# Tracing substitutions in a nanobody against YgiN

The target was the Pseudomonas quinol monooxygenase YgiN: MSIDIVVFFSVSAANRVELGRHFSELAAHTLNEPGCQRFEVYEQSPEAGGFALVERWQDDSAISDHMGMPYTEHFIANAKHLIEHSEVHRLTSLTRD

The starting binder was a 122-residue nanobody: QVQLVESGGGLVQAGASLRLSCAASGSIYPTLKGIMGWYRQAPGKQRELVAAINFIGGSTNYADSVKGRFTISRDRAKNMVYLQMNSLKPEDTAVYYCNFRERYYVVEEDSWGQGTQVTVSS

Folding the sequences together gives this model.
Amino acid sequence: MSIDIVVFFSVSAANRVELGRHFSELAAHTLNEPGCQRFEVYEQSPEAGGFALVERWQDDSAISDHMGMPYTEHFIANAKHLIEHSEVHRLTSLTRD
Amino acid sequence: QVQLVESGGGLVQAGASLRLSCAASGSIYPTLKGIMGWYRQAPGKQRELVAAINFIGGSTNYADSVKGRFTISRDRAKNMVYLQMNSLKPEDTAVYYCNFRERYYVVEEDSWGQGTQVTVSS
Repeated sequence: MSIDIVVFFSVSAANRVELGRHFSELAAHTLNEPGCQRFEVYEQSPEAGGFALVERWQDDSAISDHMGMPYTEHFIANAKHLIEHSEVHRLTSLTRD
Repeated sequence: QVQLVESGGGLVQAGASLRLSCAASGSIYPTLKGIMGWYRQAPGKQRELVAAINFIGGSTNYADSVKGRFTISRDRAKNMVYLQMNSLKPEDTAVYYCNFRERYYVVEEDSWGQGTQVTVSS
């Protein structure tokens, strides 16, 4: 059964463009992963000041593989200082079996 | 937030055994990914690490004071960790807390149980 996750990130206006670049690089690599079923980055409105990452993974192994990828580790190392607050939510679909 | 529930504490005589259990729920990952451990705190003392296990790889770490007597293990299917405590001594008397740390990108979570009392009488 696939796994749905949403991650929210807040960022200052000064860091928004740089953080967006890191998200674009992460997404470009991640979409090639066999276990990645959805990986979309959204900018929130300027007043909300952040990004939303919407993910779907084939299974637990797919998530483990992703977190171990060099480009994921690169994202974490280089984006951490740009992020003011973040939160993650594992989701269950109300509309699928 | 990961919820941790400890069980298995109690009052025993020196030399006896106890087995503590910790159940985890609410993890971001369907199977726990991170380090799970047991800490203990005696009255008037700081909380100290007793044993830890990497939930995926199974590598373990023990405080010197419990090596050879305590064994940490996990059940990946049930998201459980256990602490087998053999040859208990009065100095093992403490509240034992389960701890779990996991990360998702830059999101770090550090969860603690409410604790279970272990009392070892001479």

The site comprised target strands, including Ile5, Val7, Glu55 and Ser86 to Arg90, and helices carrying Asp60, His66, Met67 and Phe75. Residues are numbered sequentially along each chain, without an antibody numbering scheme.

All structures and binding changes here were computed from predicted interfaces, and none was measured. Each design was built on, and compared with, the best so far, called the baseline. The first baseline, the starting nanobody, could not be placed confidently on the target.

## 1. P30I

With P30I in the binder's CDR1 loop, predicted binding stayed about the same. The model could now place the nanobody, with the Ile30 backbone hydrogen-bonded to the target's Arg90. That contact brought no clear advantage, and the baseline stood.

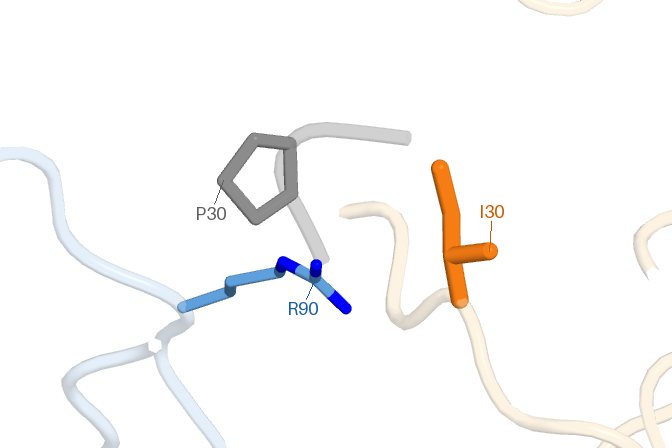
P30I is shown near Arg90, with the old side chain gray, the new one orange and target residues blue. Only one of the repeated predictions is pictured each time, with dashes for its possible hydrogen bonds; only those that persist from model to model count as bonds in the text.

## 2. Y105W

Predicted binding strength for the CDR3 variant Y105W seemed lower than for the baseline. Tryptophan enlarged the ring and removed the hydroxyl, but neither design had a reliable pose from which to explain the decline.

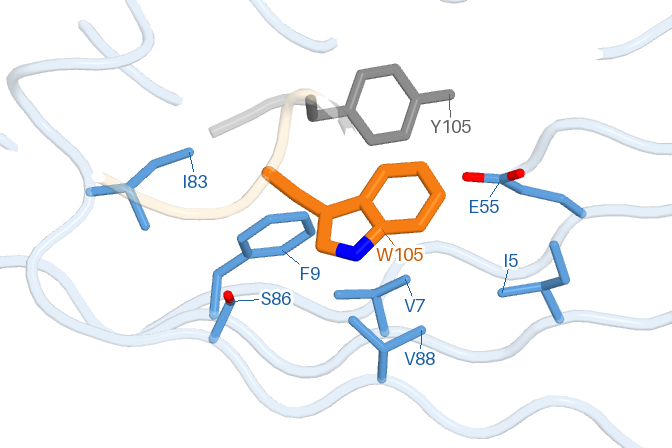
Y105W is shown with target residues including Val7, Phe9 and Glu55.

## 3. Y104N

Given Y104N, also in CDR3, the model expected diminished binding. Asparagine kept some hydrogen-bonding ability while giving up the aromatic surface. Placement remained uncertain, so no particular contact could be blamed.

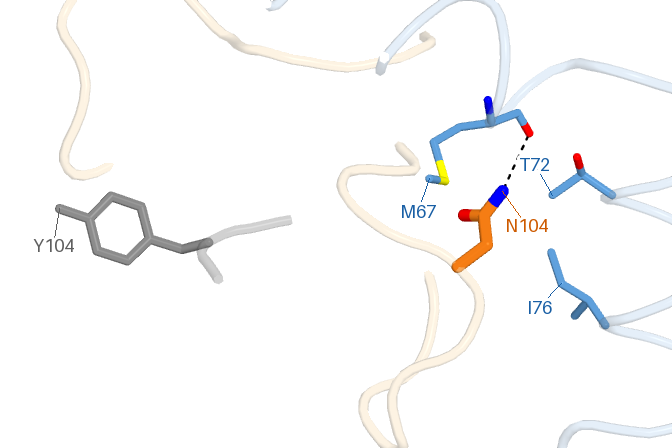
Y104N is shown with the target's Met67, Thr72 and Ile76.

## 4. P30S and Y104G

Following P30S and Y104G together, computed affinity decreased relative to the baseline. Both substitutions could loosen their loops, and glycine removed a whole side chain. No dependable pose emerged, and their effects could not be separated.

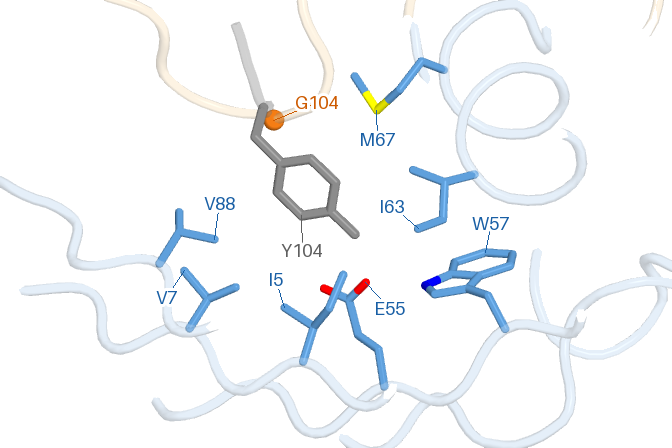
Y104G is shown with target residues including Ile5, Glu55 and Trp57.

## 5. I56V

The CDR2 substitution I56V enhanced predicted binding, and this design became the baseline. The complex could now be modelled with confidence, yet the binder's Val56 made no consistent contact with the target. Any benefit from the shorter side chain was presumably indirect.

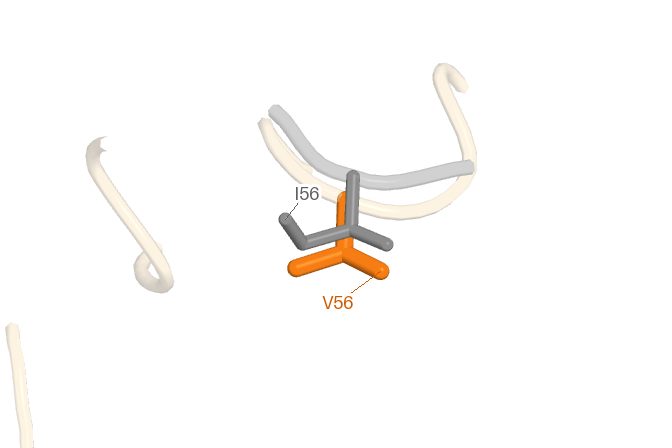
I56V is shown, with no target residue close enough to be drawn.

## 6. L32G

Of the baseline and its L32G variant, the better predicted binder was the baseline. Leu32 in CDR1 had no lasting contact with the target, but with glycine there the pose became uncertain. The leucine may have supported the shape of its own loop.

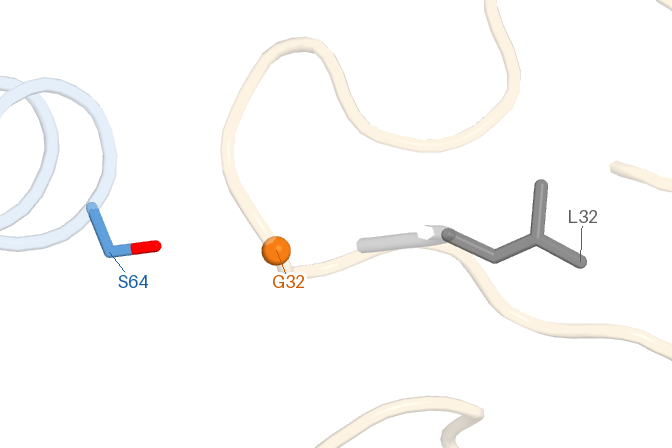
L32G is shown with the target's Ser64.

## 7. V106W

When V106W was made in CDR3, predicted binding fell sharply. Val106 had rested against the target's Ile76, Lys80 and Ile83, a surface offering branched side chains and the hydrocarbon stem of a lysine. The variant had no reliable placement, suggesting that tryptophan was too bulky for that space.

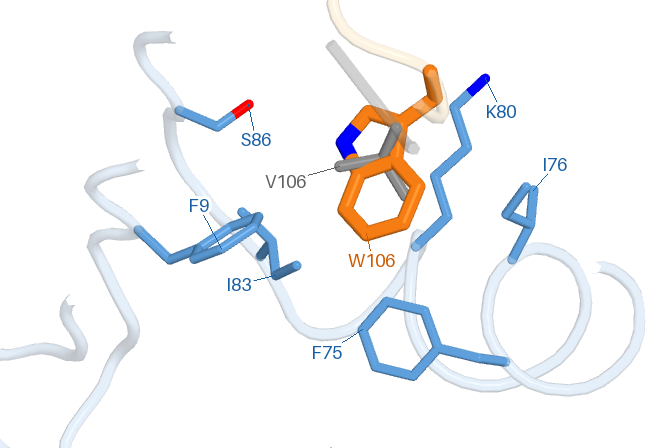
V106W is shown with target residues including Ile76, Lys80 and Ile83.

## 8. T31K and Y105H

Modelled binding with T31K and Y105H looked far weaker than for the baseline. Thr31 in CDR1 had hydrogen-bonded to the target's Asp60 through both backbone and side chain. Tyr105 had packed against the target's Val7, Leu53, Glu55, His66, Met67, Thr72 and Phe75, with hydrogen bonds to Glu55 and His66.

The variant lost its defined pose. Histidine probably could not match tyrosine's reach, nor lysine the short threonine hydroxyl, but either substitution could have caused the loss.

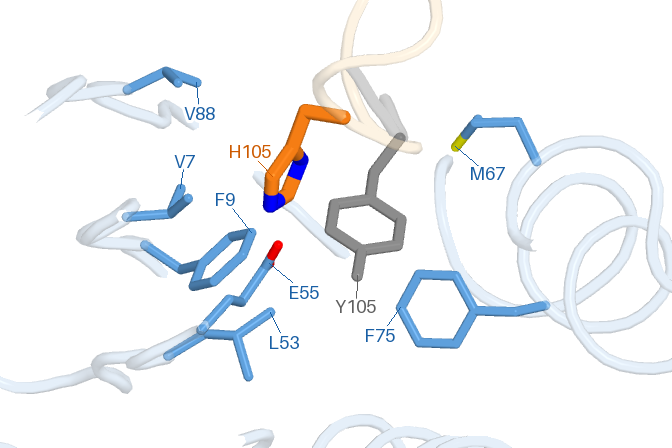
Y105H is shown with target residues including Leu53, Glu55 and Phe75.

## 9. Y104K

For Y104K, the model expected greatly diminished binding. Tyr104 had lain against the target's Ile5, Val7, Glu55, Met67 and Val88, hydrogen-bonding to Glu55 and Trp57. Lysine might in principle pair with the glutamate, but the variant could not be placed with confidence. This largely nonpolar pocket apparently suited a ring with a polar tip, which asparagine and glycine had also lacked.

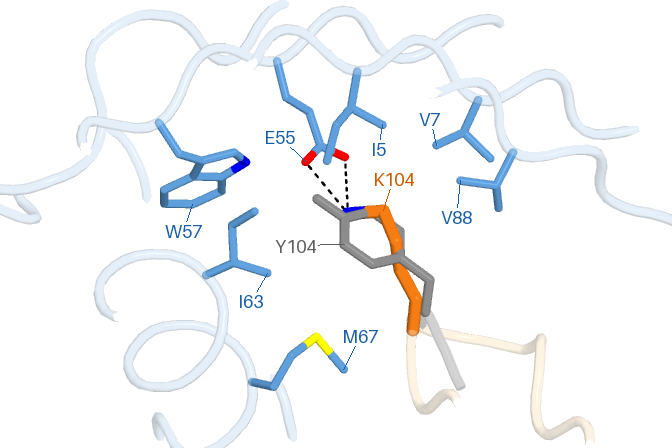
Y104K is shown with target residues including Val7, Glu55 and Trp57.

## 10. Y29R and Y105I

After Y29R and Y105I, predicted affinity dropped far below the baseline, and the pose became uncertain. Arginine put a charge where Tyr29 of CDR1 had met the target's nonpolar Ile63. Isoleucine lacked the ring and hydroxyl with which Tyr105 had packed and bonded to the target's Glu55 and His66. Both were plausible causes, and neither was tested alone.

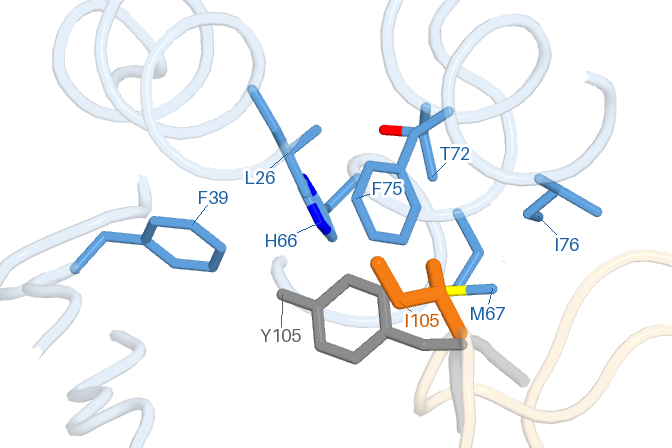
Y105I is shown with target residues including His66, Met67 and Phe75.

## 11. V107D

The CDR3 substitution V107D diminished predicted binding. Val107 had packed against Ser86 and Val88 on a target strand, whereas the aspartate variant had no trustworthy pose. A carboxylate was probably costly beside Val88 and may have been repelled by the target's Glu87.

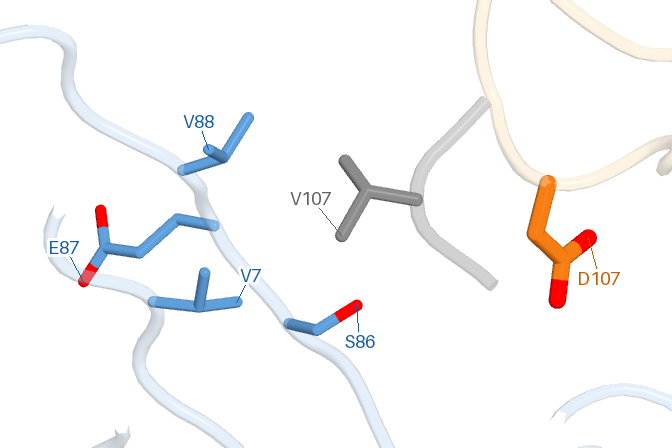
V107D is shown with the target's Val7, Ser86, Glu87 and Val88.

## 12. V107Y

Between the baseline and the V107Y variant, the model preferred the variant. Tyr107 kept the contacts with the target's Ser86 and Val88 and added Glu87, perhaps because a broad, uncharged ring could cover more of the strand. This design, carrying I56V and V107Y, became the baseline.

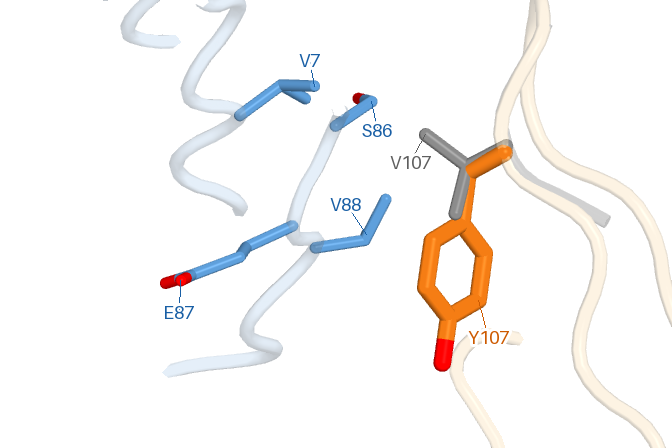
V107Y is shown with the target's Val7, Ser86, Glu87 and Val88.

## 13. Y107I

With Y107I, predicted binding went down. Ile107 touched the same three target residues as tyrosine, but the binder's Tyr105 lost contact with Val7, and its Val106 with Phe9. The ring may therefore have helped to seat the neighboring CDR3 residues as well.

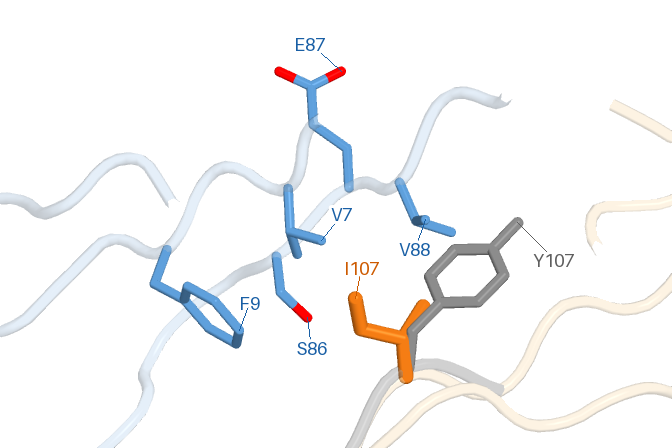
Y107I is shown with the target's Val7, Phe9 and Ser86 to Val88.

## 14. P30T and G57T

Computed binding with P30T and G57T appeared stronger than for the baseline, and both substitutions were carried forward. Pro30 had packed against the target's Ile3, Asp60 and Arg90. Thr30 instead hydrogen-bonded to Asp60 and Arg90 and added a backbone bond to Asp60, using a hydroxyl and an amide hydrogen that proline lacks. The binder's Ile28 gained packing with the target's Ile5, His89 and Arg90, while its Lys33 lost a salt bridge to Asp60.

Position 57 in CDR2 had no persistent target contact before or after. The contacts thus pointed toward Thr30, although no design isolated its contribution.

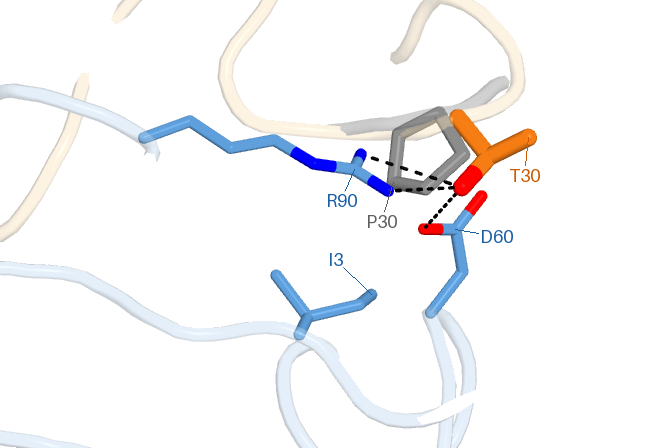
P30T is shown with the target's Ile3, Asp60 and Arg90.

## 15. S27Y

Given S27Y in CDR1, the model expected much poorer binding. Ser27 had only grazed the target's Arg90, and Tyr27 found no stable partner. Next door, Ile28 lost its packing with the target's Ile5, Val88 and His89, suggesting that the larger residue displaced the loop. New contacts from the binder's Arg76 to Asp60, a salt bridge, and from its Tyr105 to Phe9 did not compensate.

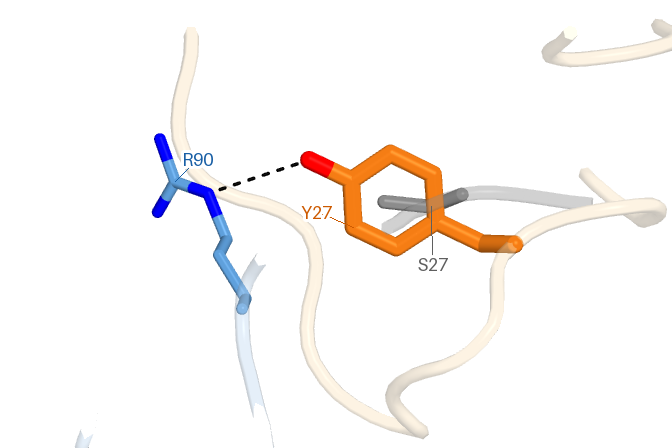
S27Y is shown with the target's Arg90.

## 16. L32G

Repeated on the current baseline, L32G lowered predicted affinity greatly. Gly32 brushed the target's Asp60 and Arg90, where leucine had made no regular contact. The binder's Tyr105 gained packing with Phe9 and its Glu108 a salt bridge with Lys80, but its Ile28 again lost Ile5, Val88 and His89. As in design 6, Leu32 seemed to matter for holding CDR1 in shape.

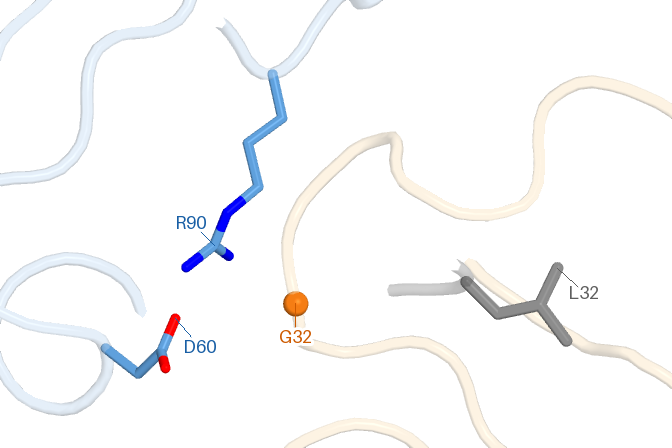
L32G is shown with the target's Asp60 and Arg90.

## 17. Y104F

The Y104F substitution weakened predicted binding. Phe104 kept the packing against the target's Ile5, Val7, Glu55, Ile63, Met67 and Val88 but lost the hydrogen bonds to Glu55 and Trp57. The binder's Ile28 also left His89, and its Tyr107 left Ser86. Because only the hydroxyl had been removed, its bonds probably contributed something that the ring alone could not.

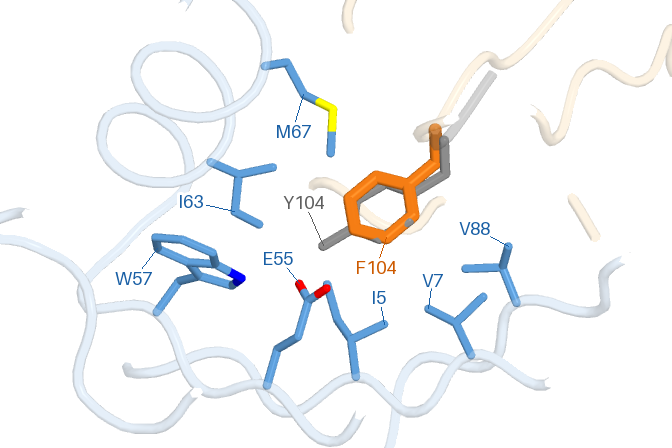
Y104F is shown with target residues including Glu55, Trp57 and Met67.

## The resulting design and its target

The best overall was design 14, carrying P30T, I56V, G57T and V107Y. It was predicted to bind far better than the starting nanobody, with moderate confidence in the modelled interface.

Its sequence was: QVQLVESGGGLVQAGASLRLSCAASGSIYTTLKGIMGWYRQAPGKQRELVAAINFVTGSTNYADSVKGRFTISRDRAKNMVYLQMNSLKPEDTAVYYCNFRERYYVYEEDSWGQGTQVTVSS

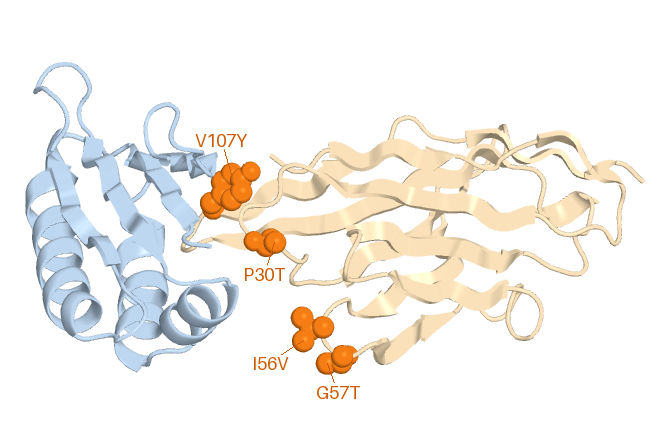
The whole complex is shown with the target pale blue, the binder pale orange and side chains that differ from the start as orange spheres.

The predictions favored an interface carried by CDR3 and CDR1. In CDR3, tyrosines at 104 and 105 combined packing on nonpolar surfaces with hydrogen bonds to the target's Glu55, and to Trp57 and His66 respectively. Position 106 suited a compact hydrophobic side chain beside the target's Phe9, Lys80 and Ile83, and position 107 an aromatic ring along Ser86 to Val88.

In CDR1, the model favored hydrophobic Ile28 against the target's Ile5, Val88, His89 and Arg90, with Tyr29 against Asp60 and Ile63. Small polar threonines at 30 and 31 bonded to Asp60, and Thr30 also to Arg90, though the evidence for positions 29 to 31 came largely from paired substitutions. The binder's Leu32 and Val56 appeared to help indirectly.

The predictions argued against replacing either central tyrosine, adding bulk at 27 or 106, putting a negative charge at 107, or introducing glycine at 32. They also favored preserving Ile28's packing, since new salt bridges elsewhere did not make up for losing it.